Researcher: The target is Immunity protein 22 from Oceanospirillales: MNFEKEGIVSVWYSTADYASIPDSYFEEDEQGLDQWAKNYQIISYDPENMETNGCETGCAPTKDIIGPCSWSGSYGEAVIKKIEKIGDKKISWLILLFDFEYRAKKTHIFQDEYVNFVGCFPFDIDANQLD

The starting design is a 94-residue minibinder: NMRDKKLLKLLLERFYKAAERAKAAGEFASEEDYKEEAAQVLVRLARRYLGNSGAAGLRFLEQNRDVFEEVFGEEIVERTARNLRELIEEEARQ

Here is the predicted structure of the unmutated complex.
């Protein structure tokens, strides 16, 4: 499925230490897709639109992980609230895909072994980071 | 607000592998064109974290230079730094 959508950021998070996740989860195939992308039926994305942040070990309050991310003043509070509704106040790391609308209602995939889908959020490229 | 360097390395490796696939597919007229395009990708990446100015991008690159060089090598990173310095000079004239 093509999920490209200007002005939307898709967000995933994990409570698993990323250093403990097998390297094979992150290894890309010949098409540039890793296990995360395959698990979520993502057939393509622009690597320049991906952003990650997190702790090497353990978890930290979600705000500490998402706050330094690009333009997070425009979406970070909504992400924090949604992750709390899912059940977590602390996370280990996250993935952002800008200009990308993952359609979980069509794929019916909301989690894999390590990573949970949060949602899609509008963002503003003029926004400052979340304080 | 220092980013986790291991996650930064993982992201940079994705950029690098994408650039290498494009090169293998013949998308660049020369090795020099490949190196300059890779450096421009890194300029755009570096300018996303501490602000969109050349100075902010250079600060991010230099704070994380070890990770950038480990993935892209010294030559492309130095091109990136040079491009950011040129942007700083251009911004100062405005």
């Amino acid at each position: 499925m093509n999920f490209e959508k200007e002005g939307i950021v898709s967000v995933w998070y994990s409570t698993a230490d990323y250093a403990s996740i097998p390297d094979s989860y992150f290894e890309e195939d010949e098409q540039g897709l890793d296990q995360w992308a395959k698990n979520y039926q993502i057939i393509s994305y622009d690597p320049e639109n991906m952003e990650t942040n997190g702790c090497e070990t353990g978890c930290a309050p979600t705000k500490d992980i998402i706050g330094p991310c690009s333009w997070s003043g425009s979406y970070g509070e909504a992400v924090i609230k949604k992750i709390e509704k899912i059940g977590d106040k602390k996370i280990s790391w996250l993935i952002l895909l800008f200009d990308f609308e993952y359609r979980a209602k069509k794929t019916h995939i909301f989690q894999d072994e390590y990573v949970n889908f949060v949602g899609c959020f509008p963002f503003d490229i003029d926004a400052n980071q979340l304080d | 607000n220092m980013r986790d360097k291991k996650l930064l390395k993982l992201l940079l490796e994705r950029f690098y592998k994408a650039a290498e696939r494009a090169k293998a597919a013949g998308e660049f007229a020369s090795e020099e064109d490949y190196k300059e395009e890779a450096a421009q990708v890194l300029v755009r990446l570096a300018r996303r974290y501490l602000g969109n100015s050349g100075a902010a991008g250079l600060r991010f690159l230099e704070q994380n230079r070890d990770v950038f060089e480990e993935v892209f090598g010294e030559e492309i990173v130095e091109r990136t730094a040079r491009n950011l310095r040129e942007l700083i000079e251009e911004e100062a004239r405005q």

How does it sit on the target?

Modeller: Every structure and outcome here is predicted, and none comes from measurement. The binder's first helix lies across the target strand from Met50 to Gly54, with binder Leu7 tucked against target Tyr18 and Trp93. Binder Arg14 and Arg21 reach the target's acidic loop around Glu28. From the second helix, Arg44 and Arg48 form salt bridges with target Glu48 and Glu51, respectively. This design is our first baseline.

Researcher: Is the binder's Leu7Phe mutant worse at binding than the baseline?

Modeller: No, it is predicted to be far better, and it becomes the baseline. The ring keeps leucine's packing against target Tyr18, Asn53, Gly54 and Trp93 and extends it to Thr52 and Cys55, though a backbone hydrogen bond to Thr52 goes. A broad aromatic side chain probably fills this hollow more completely.

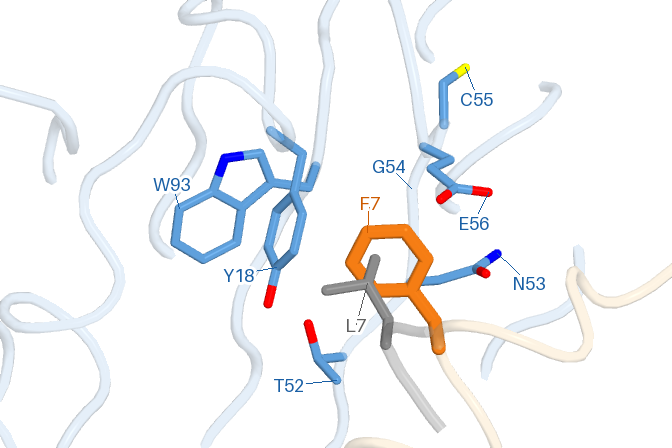
Leu7Phe, with the old side chain gray, the new one orange, and target residues including Tyr18, Gly54 and Trp93 blue. Throughout, dashed lines are the polar contacts of just the one model drawn; the discussion ignores those that don't recur across predictions.

Researcher: Does Arg44Lys reduce how well the binder holds the target?

Modeller: Yes, the predicted hold is reduced, so Arg44 stays. Its salt bridge from the second helix to target Glu48 disappears, and lysine hardly meets that residue. The charge is the same, so arginine's longer reach and forked tip seem to matter.

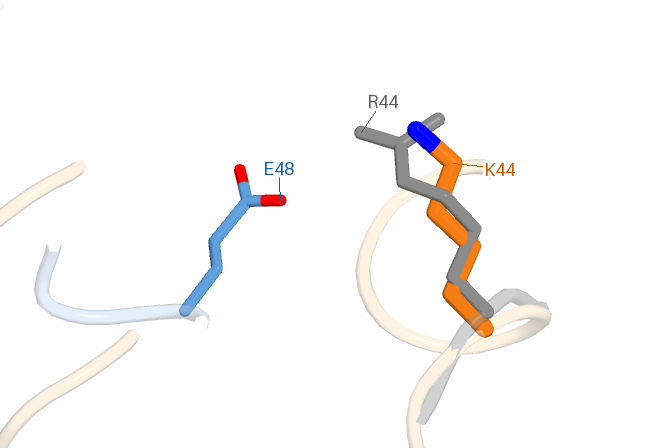
Arg44Lys beside target Glu48.

Researcher: How does Leu11Asn change binding?

Modeller: It leaves predicted binding about as it is, and Leu11 stays. This first-helix leucine rests on target Met50 and Glu51. Asparagine gives up Met50 but hydrogen bonds to the backbone of target Thr52, plausibly an even trade of nonpolar contact for polar.

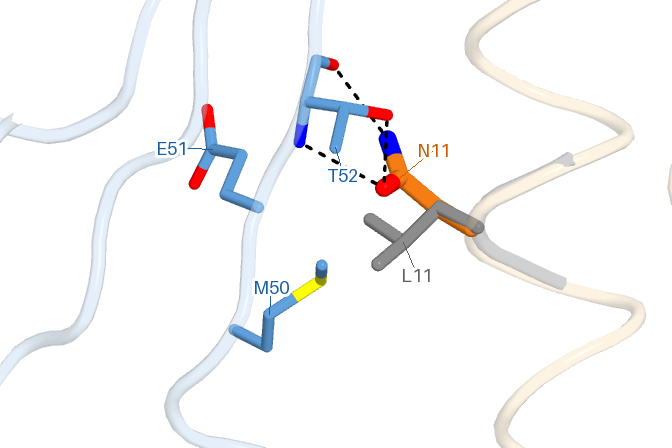
Leu11Asn with target Met50, Glu51 and Thr52.

Researcher: What does Phe15Leu do to complex formation?

Modeller: It is predicted to have little effect, so the baseline stands. Phenylalanine on the first helix leans on target Glu48, while leucine touches both Pro47 and Glu48. This patch apparently has no particular need for a ring.

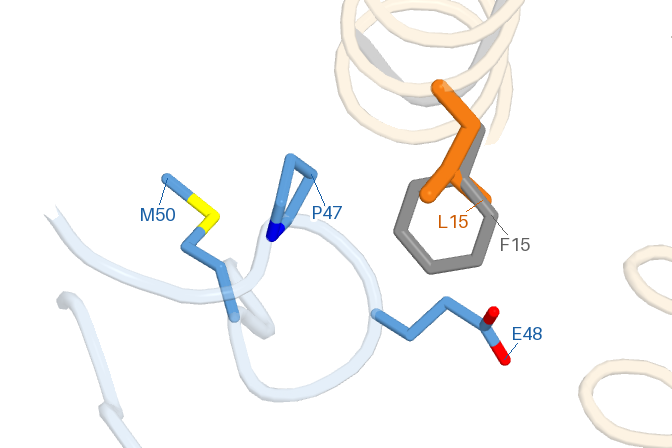
Phe15Leu near target Pro47, Glu48 and Met50.

Researcher: Is the mutant with Phe7Ile and Lys17Glu worse than the baseline?

Modeller: Yes, its predicted binding is far worse, and neither mutation is kept. It cannot be placed reliably on the target, so its contacts are unknown. Branched isoleucine may fit the phenylalanine's hollow poorly, and glutamate may repel target Glu28, which binder Lys17 only grazes. Their shares of the loss cannot be separated.

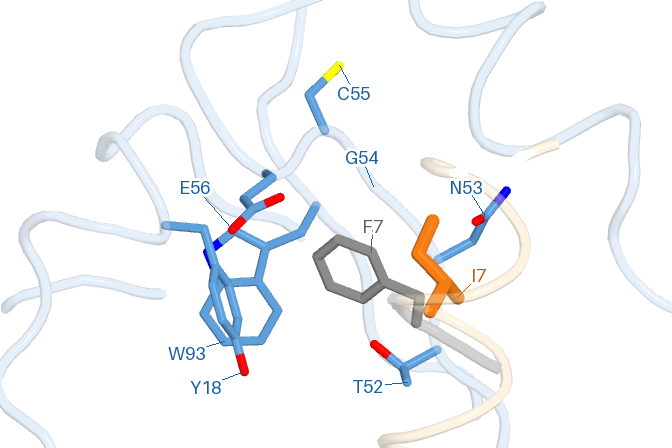
Phe7Ile, overlaid on the baseline's pose, among target Tyr18, Gly54 and Trp93.

Researcher: Does Arg14Tyr loosen the binder's hold?

Modeller: Yes, the predicted hold is greatly reduced, and Arg14 stays. In the baseline, this first-helix arginine pairs with target Glu28 and Asp34 and lies against Met50. The mutant has no trustworthy bound arrangement to inspect, but a rigid, neutral ring may be a poor substitute for a flexible, positive chain on this acidic surface.

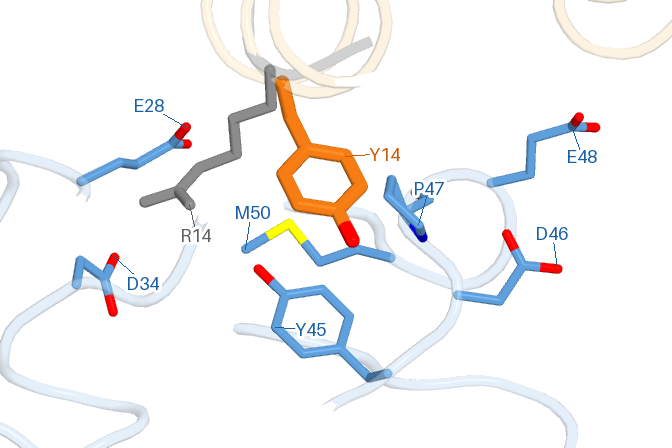
Arg14Tyr, overlaid on the baseline's pose, with target Glu28, Asp34 and Met50.

Researcher: Briefly, how does Lys17Met affect binding?

Modeller: It erodes predicted binding and is dropped. Both side chains only brush target Glu28 from the first helix, so direct contacts don't explain the result. Losing a positive charge may weaken longer-range attraction to the acidic loop.

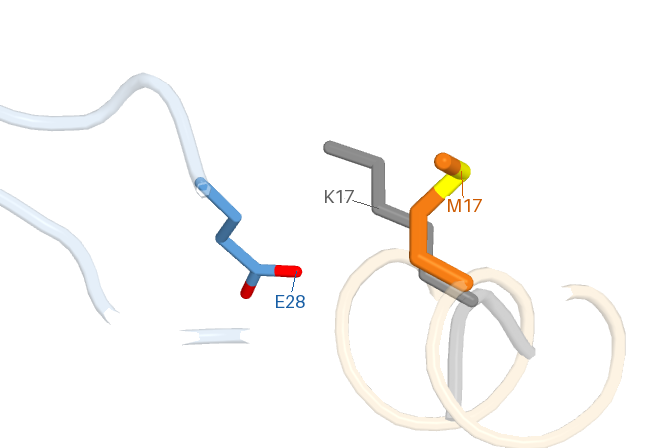
Lys17Met near target Glu28.

Researcher: What is expected for complex formation with Asn1Ser and Ala18Lys together?

Modeller: It is predicted to be strongly disfavoured, so neither is kept. At the binder's tip, serine settles against target Pro68, which asparagine only skims. On the first helix, Lys18 keeps alanine's contact with target Pro47 and adds a salt bridge to Asp46. However, binder Leu10, Leu11 and Arg14 lose their packing on target Tyr18, Glu51 and Met50, respectively. The larger lysine may displace the helix, though neither mutation is seen alone.

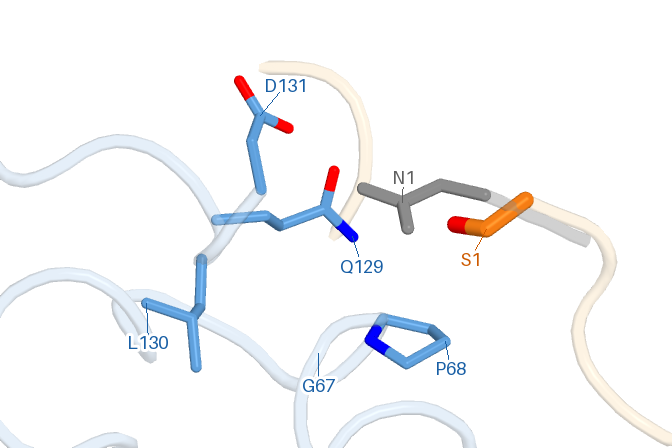
Asn1Ser with target Gly67, Pro68 and Leu130.

Researcher: Does the Lys6Phe mutant bind worse than the baseline?

Modeller: No, it is predicted to bind better, and it becomes the baseline. At the start of the first helix, lysine touches target Tyr18, whereas phenylalanine lies against both Tyr18 and Glu56. The ring probably covers more surface beside binder Phe7, enlarging that aromatic cluster.

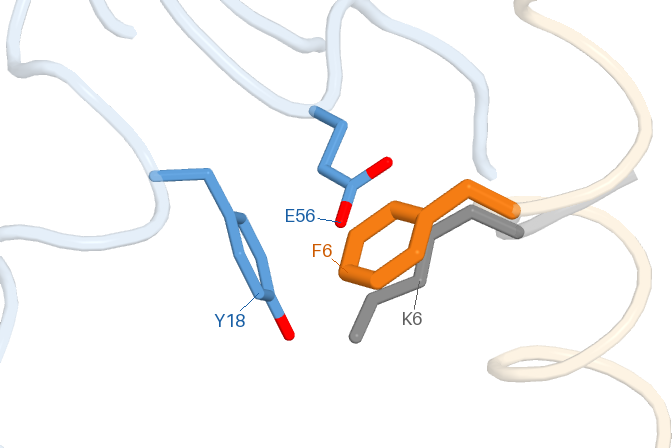
Lys6Phe beside target Tyr18 and Glu56.

Researcher: Do Arg3Pro and Leu11Asp together weaken the hold?

Modeller: No, the predicted hold becomes firmer, and both enter the baseline. Position 3, in the binder's opening loop, has little contact with either side chain, though proline may stiffen the loop. Asp11 leaves target Met50, keeps Glu51, and hydrogen bonds to both the backbone and side chain of Thr52. Binder Arg14 also gives up its salt bridges and gains a hydrogen bond to the backbone of target Pro47. Polar pairing along the strand may help, but the credit belongs to the pair.

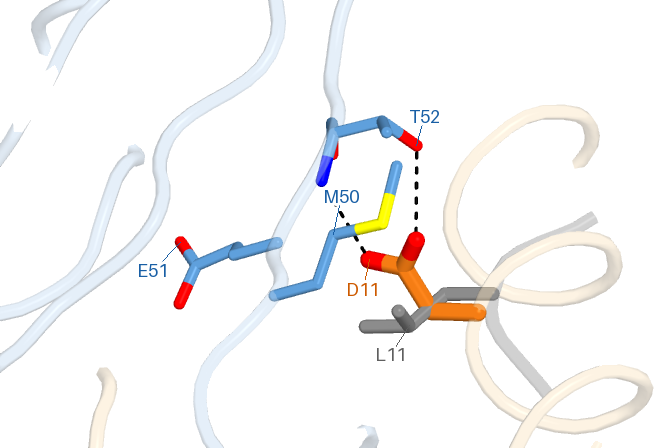
Leu11Asp with target Met50, Glu51 and Thr52.

Researcher: How do Asp4Tyr and Arg48Ser change binding?

Modeller: They erode predicted binding severely and are dropped. In the opening loop, Tyr4 keeps the backbone hydrogen bond to target Asn53 and adds contact with Gly54 and Cys55. On the second helix, Ser48 hydrogen bonds to target Ser70, but arginine's salt bridge to Glu51 and bond to the Glu48 backbone are gone. Serine may be too short, tyrosine may crowd the loop, or both.

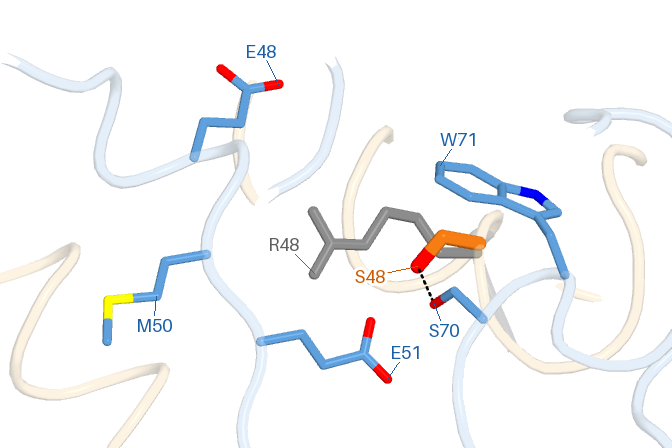
Arg48Ser with target Glu48, Glu51, Ser70 and Trp71.

Researcher: What is the outlook for complex formation with Phe7Leu and Asp11Asn?

Modeller: It is predicted to be strongly disfavoured, and the baseline stands. Leu7 loses the ring's packing against target Thr52, Cys55 and Trp93, while Asn11 preserves aspartate's contacts. Binder Arg14 also loses its hydrogen bonds to the target backbone. Given the earlier comparison of leucine and phenylalanine alone, position 7 is the likelier cause.

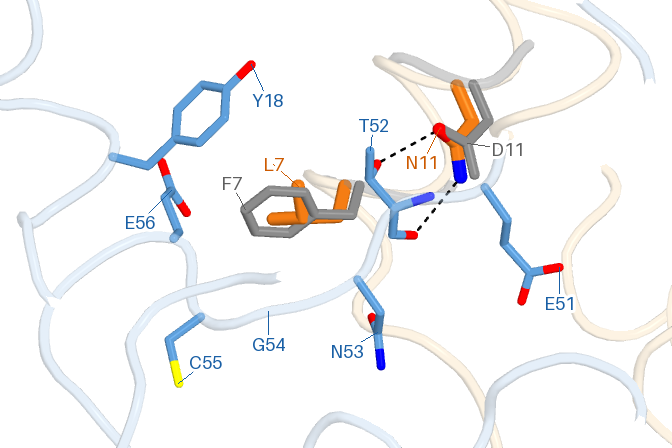
Phe7Leu and Asp11Asn with target Tyr18 and the stretch from Glu51 to Glu56.

Researcher: Is the Leu10Val mutant a poorer binder than the baseline?

Modeller: No, they are predicted to be comparable, and Leu10 stays. Both side chains reach target Tyr18 from the first helix, so a smaller nonpolar residue seems sufficient.

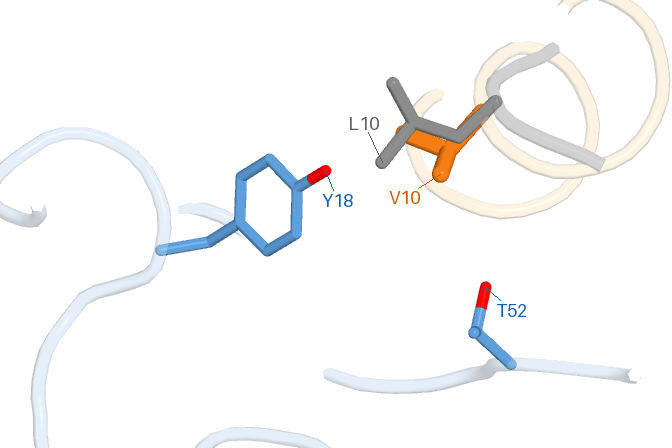
Leu10Val near target Tyr18 and Thr52.

Researcher: Does combining Phe6Lys with Lys17Arg reduce the hold?

Modeller: No, the predicted hold is about the same, and the baseline is unchanged. Lys6 still touches target Tyr18 and Glu56, adding a salt bridge to the latter. Arg17 forms a salt bridge with target Glu28, which lysine scarcely reaches, while binder Arg14 loses its bonds to the target backbone. The new charge pairs may offset the loss of those bonds and of the ring.

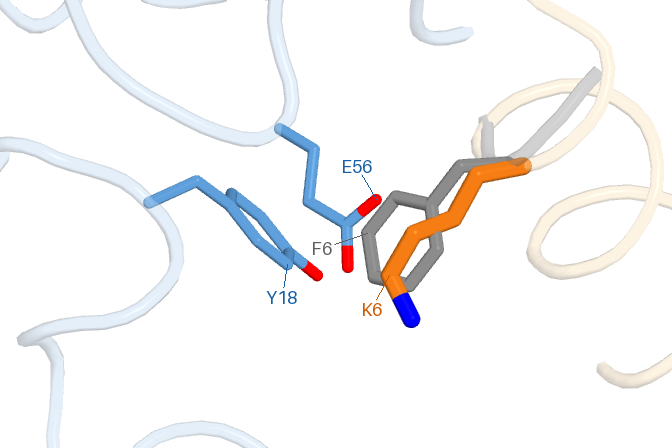
Phe6Lys beside target Tyr18 and Glu56.

Researcher: What difference do Asn1Val and Phe15His make to binding?

Modeller: They leave predicted binding much as it is, and neither is adopted. Val1 keeps the contact with target Pro68 and the hydrogen bond to Gln129, which uses the binder's backbone. His15 stays against target Glu48 but loses Pro47, suggesting again that position 15 is tolerant.

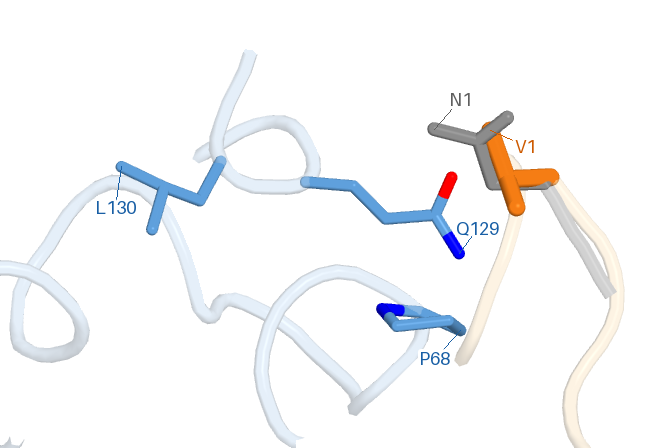
Asn1Val with target Pro68, Gln129 and Leu130.

Researcher: What should Arg48Gln do to complex formation?

Modeller: It is predicted to leave it essentially unaffected, so Arg48 stays. Glutamine replaces the salt bridge to target Glu51 with a hydrogen bond, loses the bond to the Glu48 backbone, and gains bonds to Ser70 and Trp71. A long, neutral polar side chain can apparently stand in for the charge.

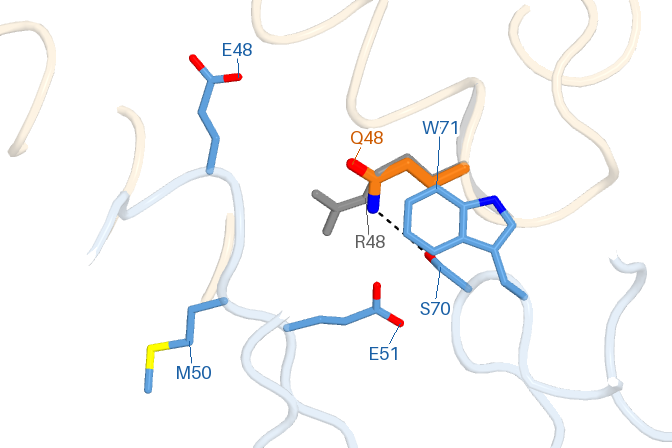
Arg48Gln with target Glu48, Glu51, Ser70 and Trp71.

Researcher: Is the Asn1His mutant worse at binding?

Modeller: No, its predicted binding is comparable, and Asn1 stays. Like asparagine, histidine rests on target Pro68 and bonds through its backbone to Gln129. Side-chain identity seems to matter little for these contacts.

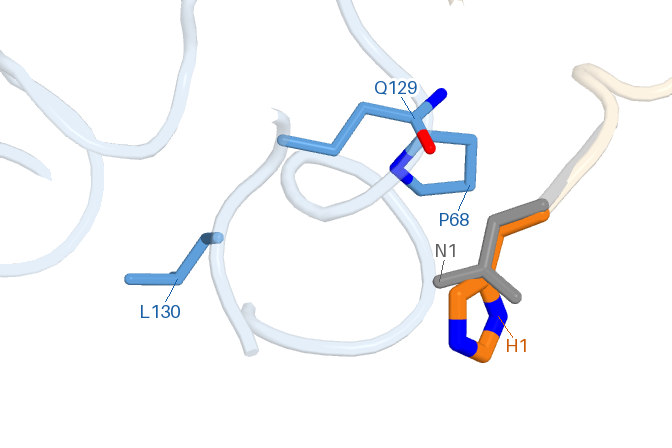
Asn1His with target Pro68, Gln129 and Leu130.

Researcher: Do Phe7Leu and Arg14Ile lessen the hold on the target?

Modeller: Yes, the predicted hold is much weaker, and neither is kept. Leu7 loses target Tyr18, Cys55 and Trp93. Ile14 still lies against target Pro47 and Met50, but its side chain cannot hydrogen bond to their backbones as arginine does. Binder Asn1 and Asp4 lose their hydrogen bonds too. Both mutations may contribute, in unknown proportions.

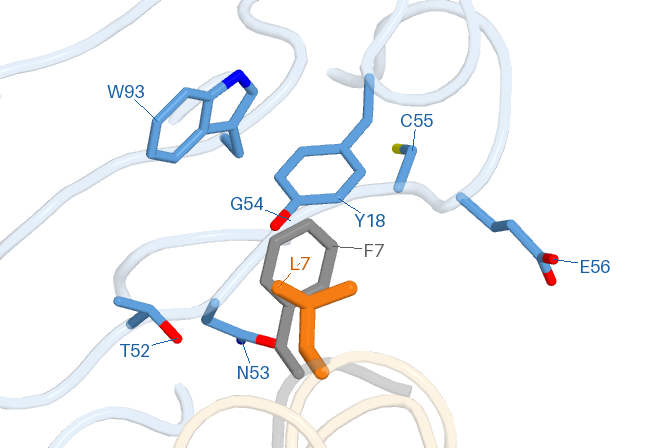
Phe7Leu among target Tyr18, Gly54, Cys55 and Trp93.

Researcher: Which design comes out best overall?

Modeller: The baseline carrying Arg3Pro, Lys6Phe, Leu7Phe and Leu11Asp. It is predicted to bind far better than the start, and its interface is modelled with confidence. Its sequence is: NMPDKFFLKLDLERFYKAAERAKAAGEFASEEDYKEEAAQVLVRLARRYLGNSGAAGLRFLEQNRDVFEEVFGEEIVERTARNLRELIEEEARQ

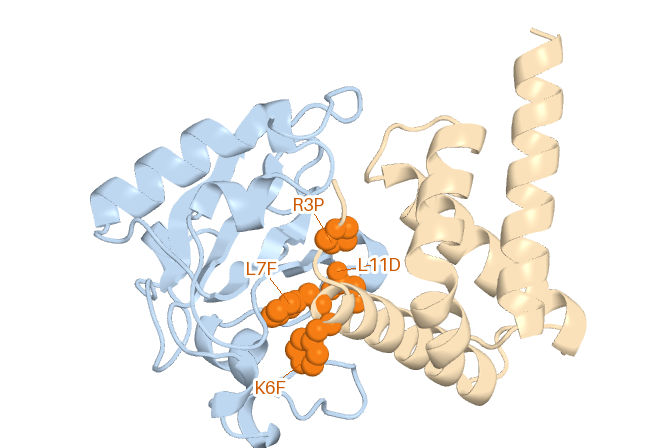
The final complex, with the target pale blue, the binder pale orange, and side chains that differ from the start as orange spheres.

Researcher: What does this target want from a binder?

Modeller: The predictions most clearly favour phenylalanine at binder position 7, against target Tyr18, Trp93 and the strand around Gly54. Beside it, they favour another phenylalanine at 6 and accept leucine or valine at 10. Aspartate at 11, bonding to target Thr52, is favoured together with proline at 3.

Along the target's acidic surface, they favour arginine at binder positions 14 and 44 and a positive charge at 17. Binder position 48 takes arginine or glutamine, both long enough to reach target Glu51, while positions 1 and 15 tolerate several side chains.

They argue against leucine at 7, tyrosine at 14, methionine at 17 and lysine at 44. Isoleucine at 7 or 14, glutamate at 17, lysine at 18, tyrosine at 4 and serine at 48 also deserve caution, although each appears only alongside another mutation.